The starting design is a 65-residue minibinder set against an ANTAR domain-containing protein from Streptomyces. All structures and effects described here are computed, and none rests on a binding measurement.

Target sequence: MIERGEDEGRIADLESEVAHLRQALKSRALIDHAIGVVITIGGLPPEDGLEVLKYISQHTNIKLRVVADDLVRWPSTRHLTRSVRLALPHAIEHARRMRRHRARMAEGGDLRNAPQ

Starting design: MSPRERVKRLLREFPDEIPPEYRRNMERQLERYPDISEHVFEGAERVLRPYIEISREEQERLRRS

The two are predicted to dock like this:
């Protein structure tokens, strides 16, 4: 019956969509776990945690998800990939500098007339 | 128990085992960011738990002495 073939196709499409949504949720959870690790250690607001991860990823050429996975495993394994370990202190300091800059812009009423 | 509540419990029950800086960091997050993802607190717990486990091992060793 034509309807049965259409139902099977629709079920497969829905199953594919569910799988994609589950993967996206898993990836977001991993990123959030890694944010928790770095903000605990670095004393950072949650929004700065993502900046740390992005900085490491960009400066090591390691995909963001792989950086996150390495950081999430680090407290129990006591191991970080060498390039991630070396980049981490710089990433935390970078995030702190960016937060201080944003705070100055907000306090100063931004642009207070262009600098001279 | 939610990850957020587990972190609160660890901070309360193990005040001397958790590094003071990490405790202050987490107390700030709990106070200032009520809406952050529970997965963030799962990450925080991963940082804190080894300190608690080390303390338990130390206490067990002393009992055997």
């Amino acid at each position: 019956m034509i309807e049965r073939g259409e139902d099977e196709g629709r079920i497969a499409d829905l199953e594919s969509e569910v799988a994609h949504l589950r993967q996206a949720l898993k990836s977001r959870a991993l990123i959030d776990h890694a944010i928790g690790v770095v903000i605990t250690i670095g004393g950072l607001p949650p929004e700065d945690g993502l900046e740390v991860l992005k900085y490491i990823s960009q400066h090591t050429n390691i995909k963001l998800r792989v950086v996150a996975d390495d950081l999430v495993r680090w407290p129990s394994t006591r191991h970080l990939t060498r390039s991630v370990r070396l980049a981490l202190p710089h990433a935390i300091e970078h995030a702190r500098r960016m937060r201080r800059h944003r705070a100055r812009m907000a306090e100063g009423g931004d642009l207070r007339n262009a600098p001279q | 128990m939610s990850p957020r509540e587990r972190v609160k419990r660890l901070l309360r029950e193990f005040p001397d085992e958790i590094p003071p800086e990490y405790r202050r960091n987490m107390e700030r997050q709990l106070e200032r960011y009520p809406d952050i993802s529970e997965h963030v607190f799962e990450g925080a717990e991963r940082v804190l738990r080894p300190y608690i486990e080390i303390s338990r091992e130390e206490q067990e060793r002393l009992r055997r002495s």

The binder's third helix lies along a helical stretch of the target, with H39, V40, E42 and V47 meeting the surface from target A29 to I41, and R46 reaching target V72. From the second helix, binder Y22, N25, M26 and Q29 cover the target's I39 to P46 region. In the connecting loop, binder Y33 and I36 rest on target P46, and S37 hydrogen-bonds to target D32. Each round makes a replacement in the parent, the best design so far.

Round 1 tests V47I in the binder's third helix, where valine packs against target V37, T40 and I41. Binding is predicted to worsen, and the parent stays. Isoleucine keeps these contacts and also reaches target P75. The site may already be well filled by valine, so that even a slightly larger side chain strains the fit.

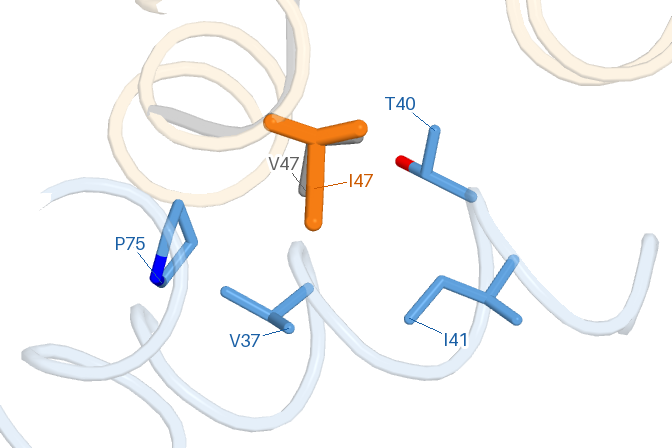
V47I beside target V37, T40, I41 and P75, with the old side chain gray, the new one orange and target residues blue. Here and below, any dashes link polar atoms that lie close in one sampled model; only those that persist from model to model count as bonds in the text.

Round 2 makes H39Y, replacing a binder histidine that lies on target A29, D32 and H33 and hydrogen-bonds to H33. Predicted engagement is comparable to that of the parent, which is retained. Tyrosine covers the same residues without the hydrogen bond, and binder V40 gains contact with target I35. Coverage by a ring probably matters more here than that bond.

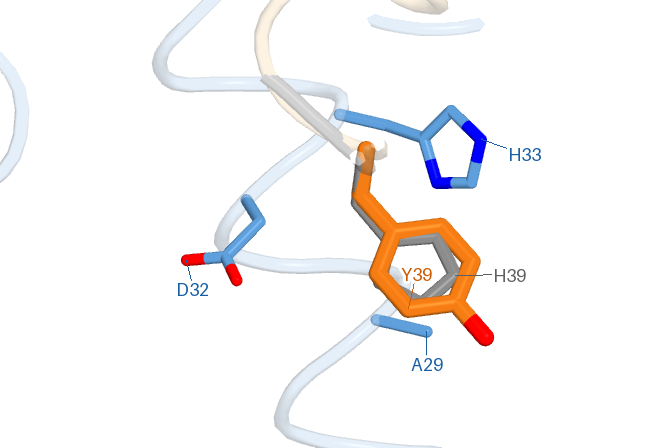
H39Y with target A29, D32 and H33.

In round 3, Y22F removes the hydroxyl from a second-helix tyrosine that touches target T40 and I41. The interaction is predicted to be disfavored, so tyrosine stays. Phenylalanine keeps only I41, while binder N25 loses its hydrogen bond to the target T40 backbone and binder Q29 leaves target I39. The hydroxyl may help seat this helix in the starting design.

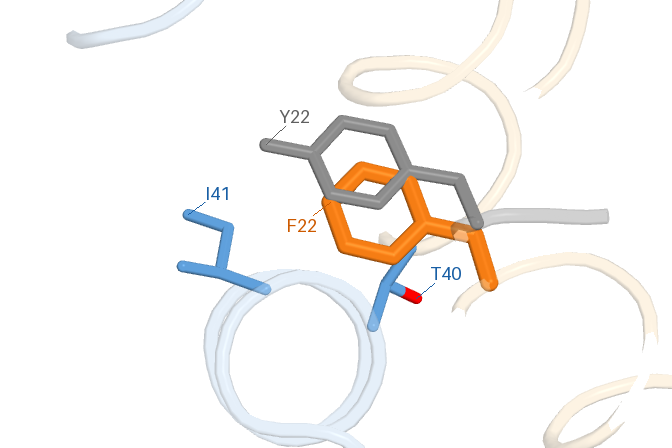
Y22F with target T40 and I41.

Round 4 introduces P50W in the third helix, where the binder's proline only grazes target P75. The variant is predicted to bind better and becomes the parent. Tryptophan packs against target W74, P75 and R78, and its broad ring plausibly suits this patch of aromatic, proline and arginine surfaces. Removing proline may also steady the helix.

The change is felt across the interface. Binder Y33 gains packing and a hydrogen bond with target E47, and binder Q29 reaches target P45. Meanwhile, binder Y22 leaves target T40 and I41, and N25 loses its backbone hydrogen bond, which suggests that those contacts can be traded for others.

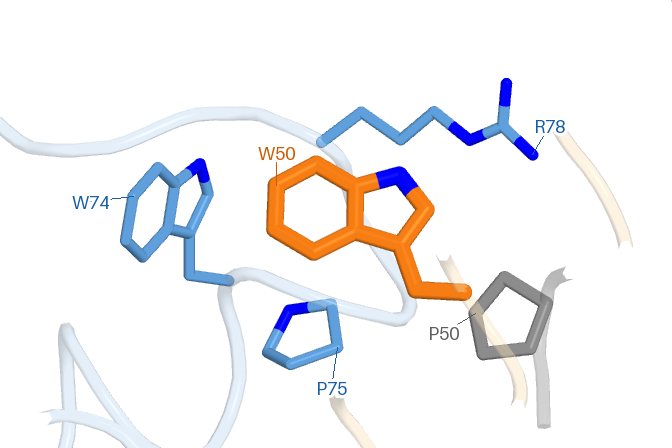
P50W with target W74, P75 and R78.

Round 5 concerns V40R, at a binder valine nestled against target D32, I35 and G36. Predicted binding worsens sharply, and the replacement is dropped. Arginine forms a salt bridge with target D32 and a hydrogen bond to the target P46 backbone, but gives up G36. Binder Q29 and L48 also lose contact with target P45 and T40, respectively. The new polar bonds apparently cannot pay for fitting a long, charged chain into a compact site.

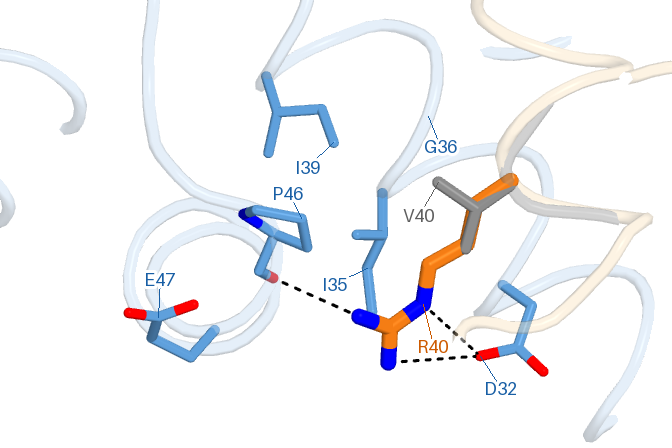
V40R with target D32, I35, G36, I39, P46 and E47.

Round 6 shortens a third-helix glutamate with E42D; in the parent it makes only marginal contact with target H33. Modelled engagement is about the same, and the parent is kept. Aspartate packs against H33 with no evident benefit, suggesting that side-chain length matters little here.

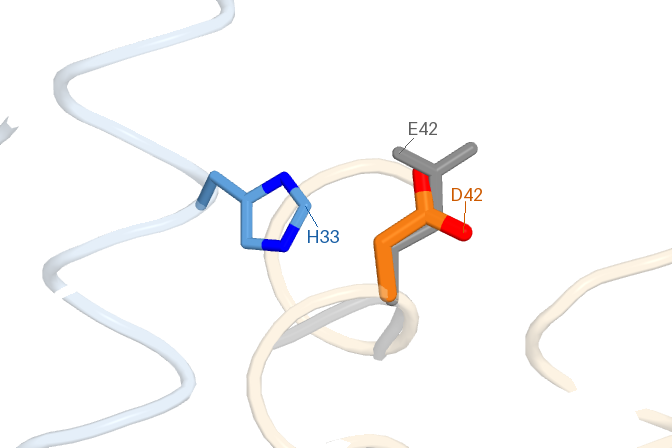
E42D with target H33.

In round 7, W50E replaces the binder tryptophan lying across target W74, P75 and R78. The interaction is predicted to be strongly disfavored, and tryptophan is retained. Glutamate still touches P75 and forms a salt bridge with R78, while binder N25 gains a hydrogen bond to the target I39 backbone. Contact with W74 disappears, however. Taken with the proline result, this points to broad ring packing as the main contribution of position 50, which charge pairing does not replace.

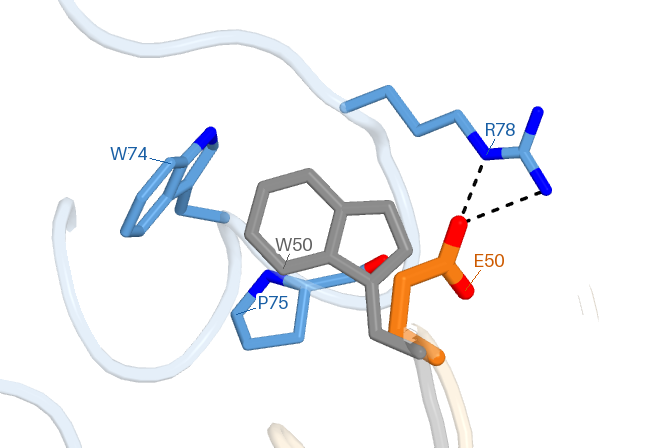
W50E with target W74, P75 and R78.

Round 8 places E53P in the third helix, at a binder glutamate that just brushes target R78. The variant is expected to bind less well and is set aside. Proline has no persistent target contact. Binder V40 loses target I35 and binder R46 loses a hydrogen bond to target H33, although Y22 and N25 gain contacts. Proline lacks the backbone hydrogen a helix needs, so it probably disturbs the segment carrying W50.

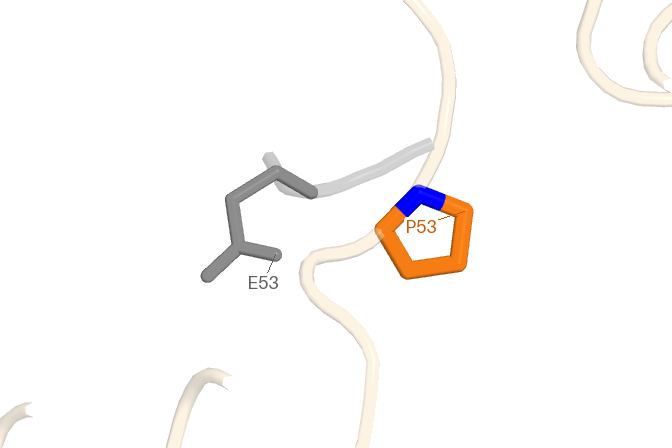
E53P, with the old binder overlaid on the new pose and no target residue near enough to draw.

Round 9 examines E57V, farther along the same helix, where the binder's glutamate forms a salt bridge with target R78. Predicted binding holds, and the parent is unchanged. Valine makes no lasting contact with the target. The lost bridge probably contributes little, as is common for charge pairs at an interface edge, where water competes for both partners.

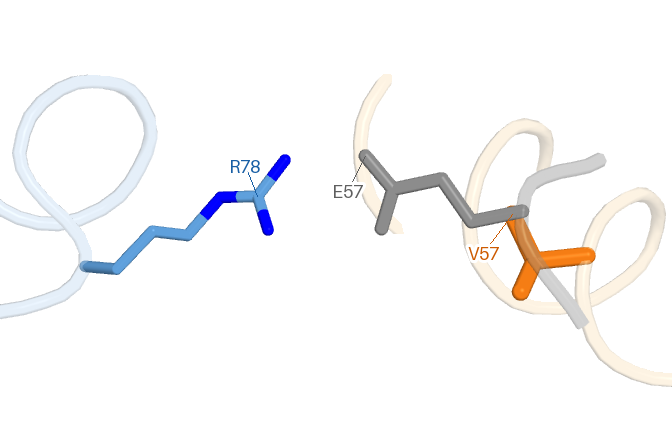
E57V with target R78.

Round 10 makes I54W, enlarging a third-helix isoleucine that lightly touches target R78. Computed engagement is comparable to the parent's, so the replacement is not carried forward. This tryptophan finds no steady partner on the target. A large ring seems to help only where there is a surface for it to rest on.

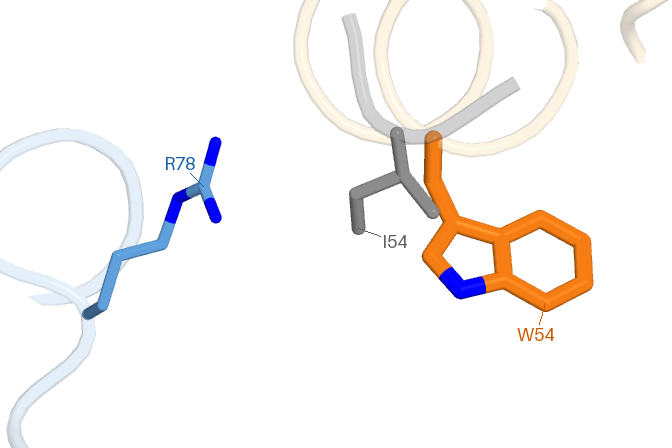
I54W with target R78.

In round 11, L48K puts a charge in place of a third-helix leucine that packs on target T40. The interaction is predicted to be heavily disfavored, and leucine stays. Lysine hardly reaches T40. Binder M26 also loses T40, binder N25 loses target G43, and binder R46 loses its hydrogen bond to target H33. These scattered losses suggest that leucine helps hold the binder's helices together in the arrangement that fits the target.

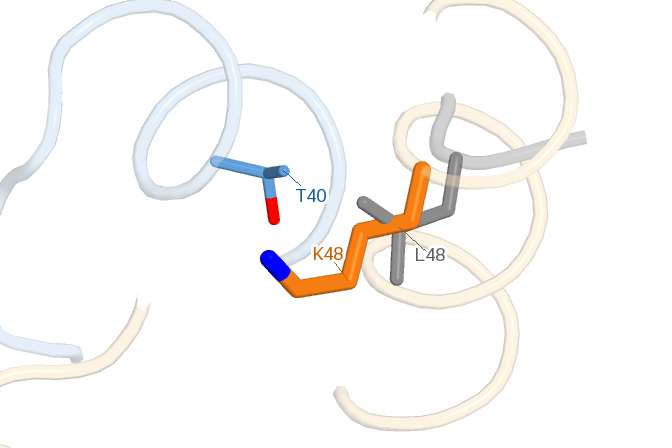
L48K with target T40.

Round 12 returns to the binder isoleucine at the fringe of target R78, with I54Q. The variant is predicted to bind worse and is discarded. Glutamine touches R78 just as lightly, but binder W50, a helical turn away, loses target W74 and R78. Since both isoleucine and tryptophan are tolerated, a nonpolar side chain here may help keep W50 in position.

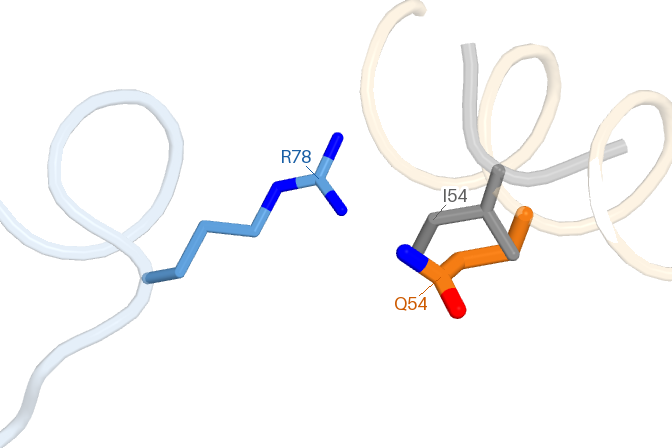
I54Q with target R78.

Round 13 tests G43A, at a third-helix glycine of the binder that lies close to target H33, G36 and V37 with little contact. Predicted binding falls steeply, and glycine is kept. Alanine packs on H33 and G36, and binder H39 and E42 gain contacts with H33, but binder R46 loses both H33 and target P75. The helices probably approach so closely here that even a methyl group forces a shift.

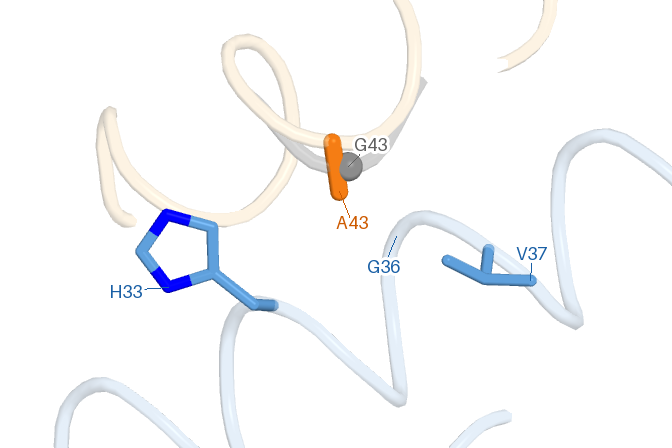
G43A with target H33, G36 and V37.

Round 14 applies G43Y to the same binder glycine, facing target H33, G36 and V37. Predicted engagement is far below that of the parent, which again stands. The variant cannot be placed on the target with confidence, so no new contacts can be assigned. The result agrees with the inference from alanine that there is no room for a side chain.

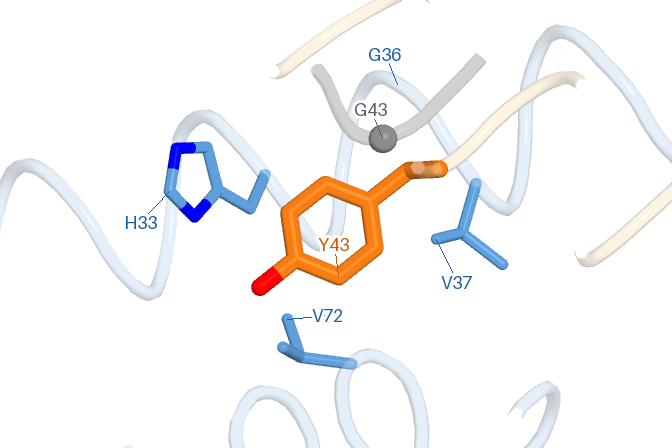
G43Y with target H33, G36, V37 and V72.

In round 15, E42Q removes the charge from the binder glutamate that skims target H33. The modelled interaction is essentially unaffected, and glutamate remains. Glutamine packs against H33, as aspartate does. Together, these variants suggest that neither the charge nor the exact length of this polar residue is critical.

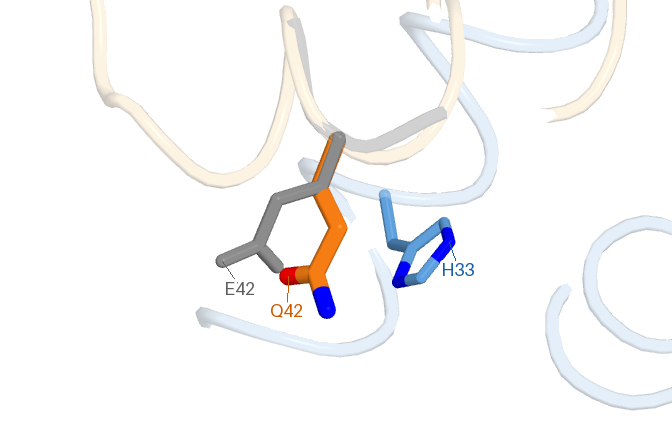
E42Q with target H33.

Round 16 makes I54L, changing the branching of the binder isoleucine that grazes target R78. The variant is predicted to bind about as well as the parent and is not adopted. Leucine makes the same faint contact. With isoleucine, leucine and tryptophan comparable and glutamine worse, nonpolar character appears to matter more here than shape.

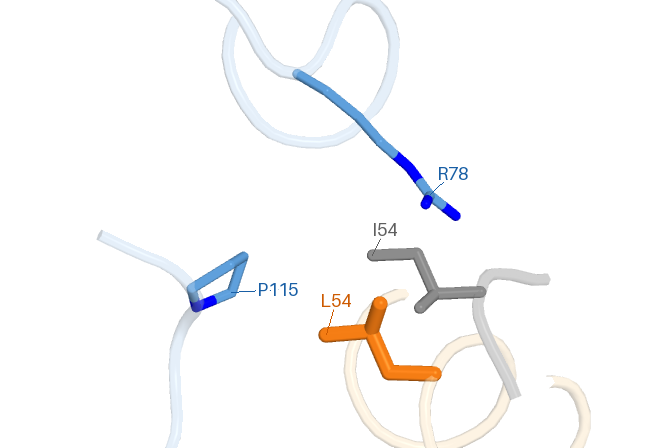
I54L with target R78 and P115.

Round 17 concerns Y51L, at a third-helix tyrosine of the binder that makes only slight contact with target I41. Binding is predicted to improve, and the replacement is carried forward. Leucine itself has no steady target contact. Binder Y22 regains target T40 and binder E42 hydrogen-bonds to target H33, while binder Q29, R46 and L48 lose packing on target P45, H33 and T40, respectively. These mixed changes do not explain the gain, though leucine may let the binder's helices settle more favorably.

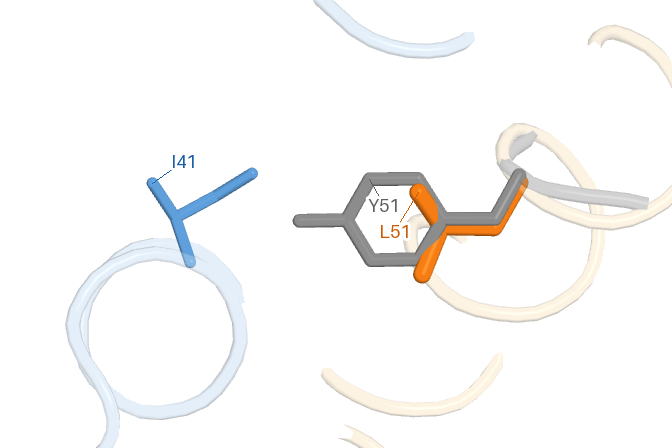
Y51L with target I41.

The best design overall carries P50W and Y51L. It is predicted to bind far better than the starting design, and its interface is modelled with confidence.

Final design: MSPRERVKRLLREFPDEIPPEYRRNMERQLERYPDISEHVFEGAERVLRWLIEISREEQERLRRS

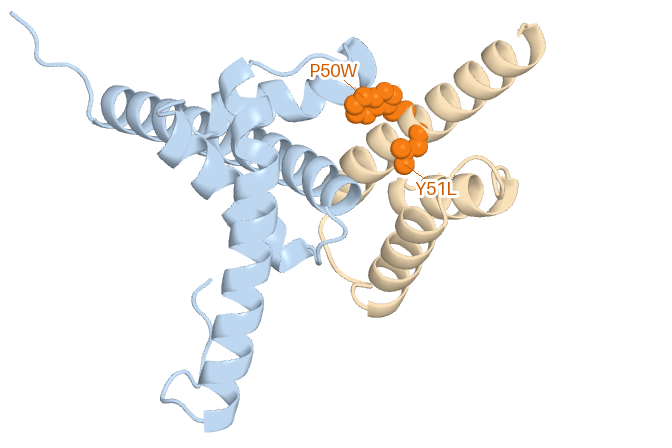
The final complex, with the target pale blue, the binder pale orange and the side chains that differ from the start as orange spheres.

For this target, the predictions favor a binder helix that lies closely along the surface from target D32 to I41. That fit calls for glycine at binder position 43, compact valines at 40 and 47, and a nonpolar leucine at 48. A broad aromatic side chain at 50 extends the interface over target W74, P75 and R78, with leucine preferred to tyrosine at 51 and a nonpolar residue at 54. Tyrosine is favored over phenylalanine at binder position 22, at least in the starting design. Binder Q29, Y33, I36 and S37 keep contacts around target L44 to E47 and D32, although their importance is untested.

Binder positions 39, 42 and 57 tolerate the replacements tried. The predictions argue against any side chain at 43, added bulk at 47, proline at 53, glutamine at 54, and the charged residues tried at 40, 48 and 50, where even a new salt bridge does not make up for lost packing.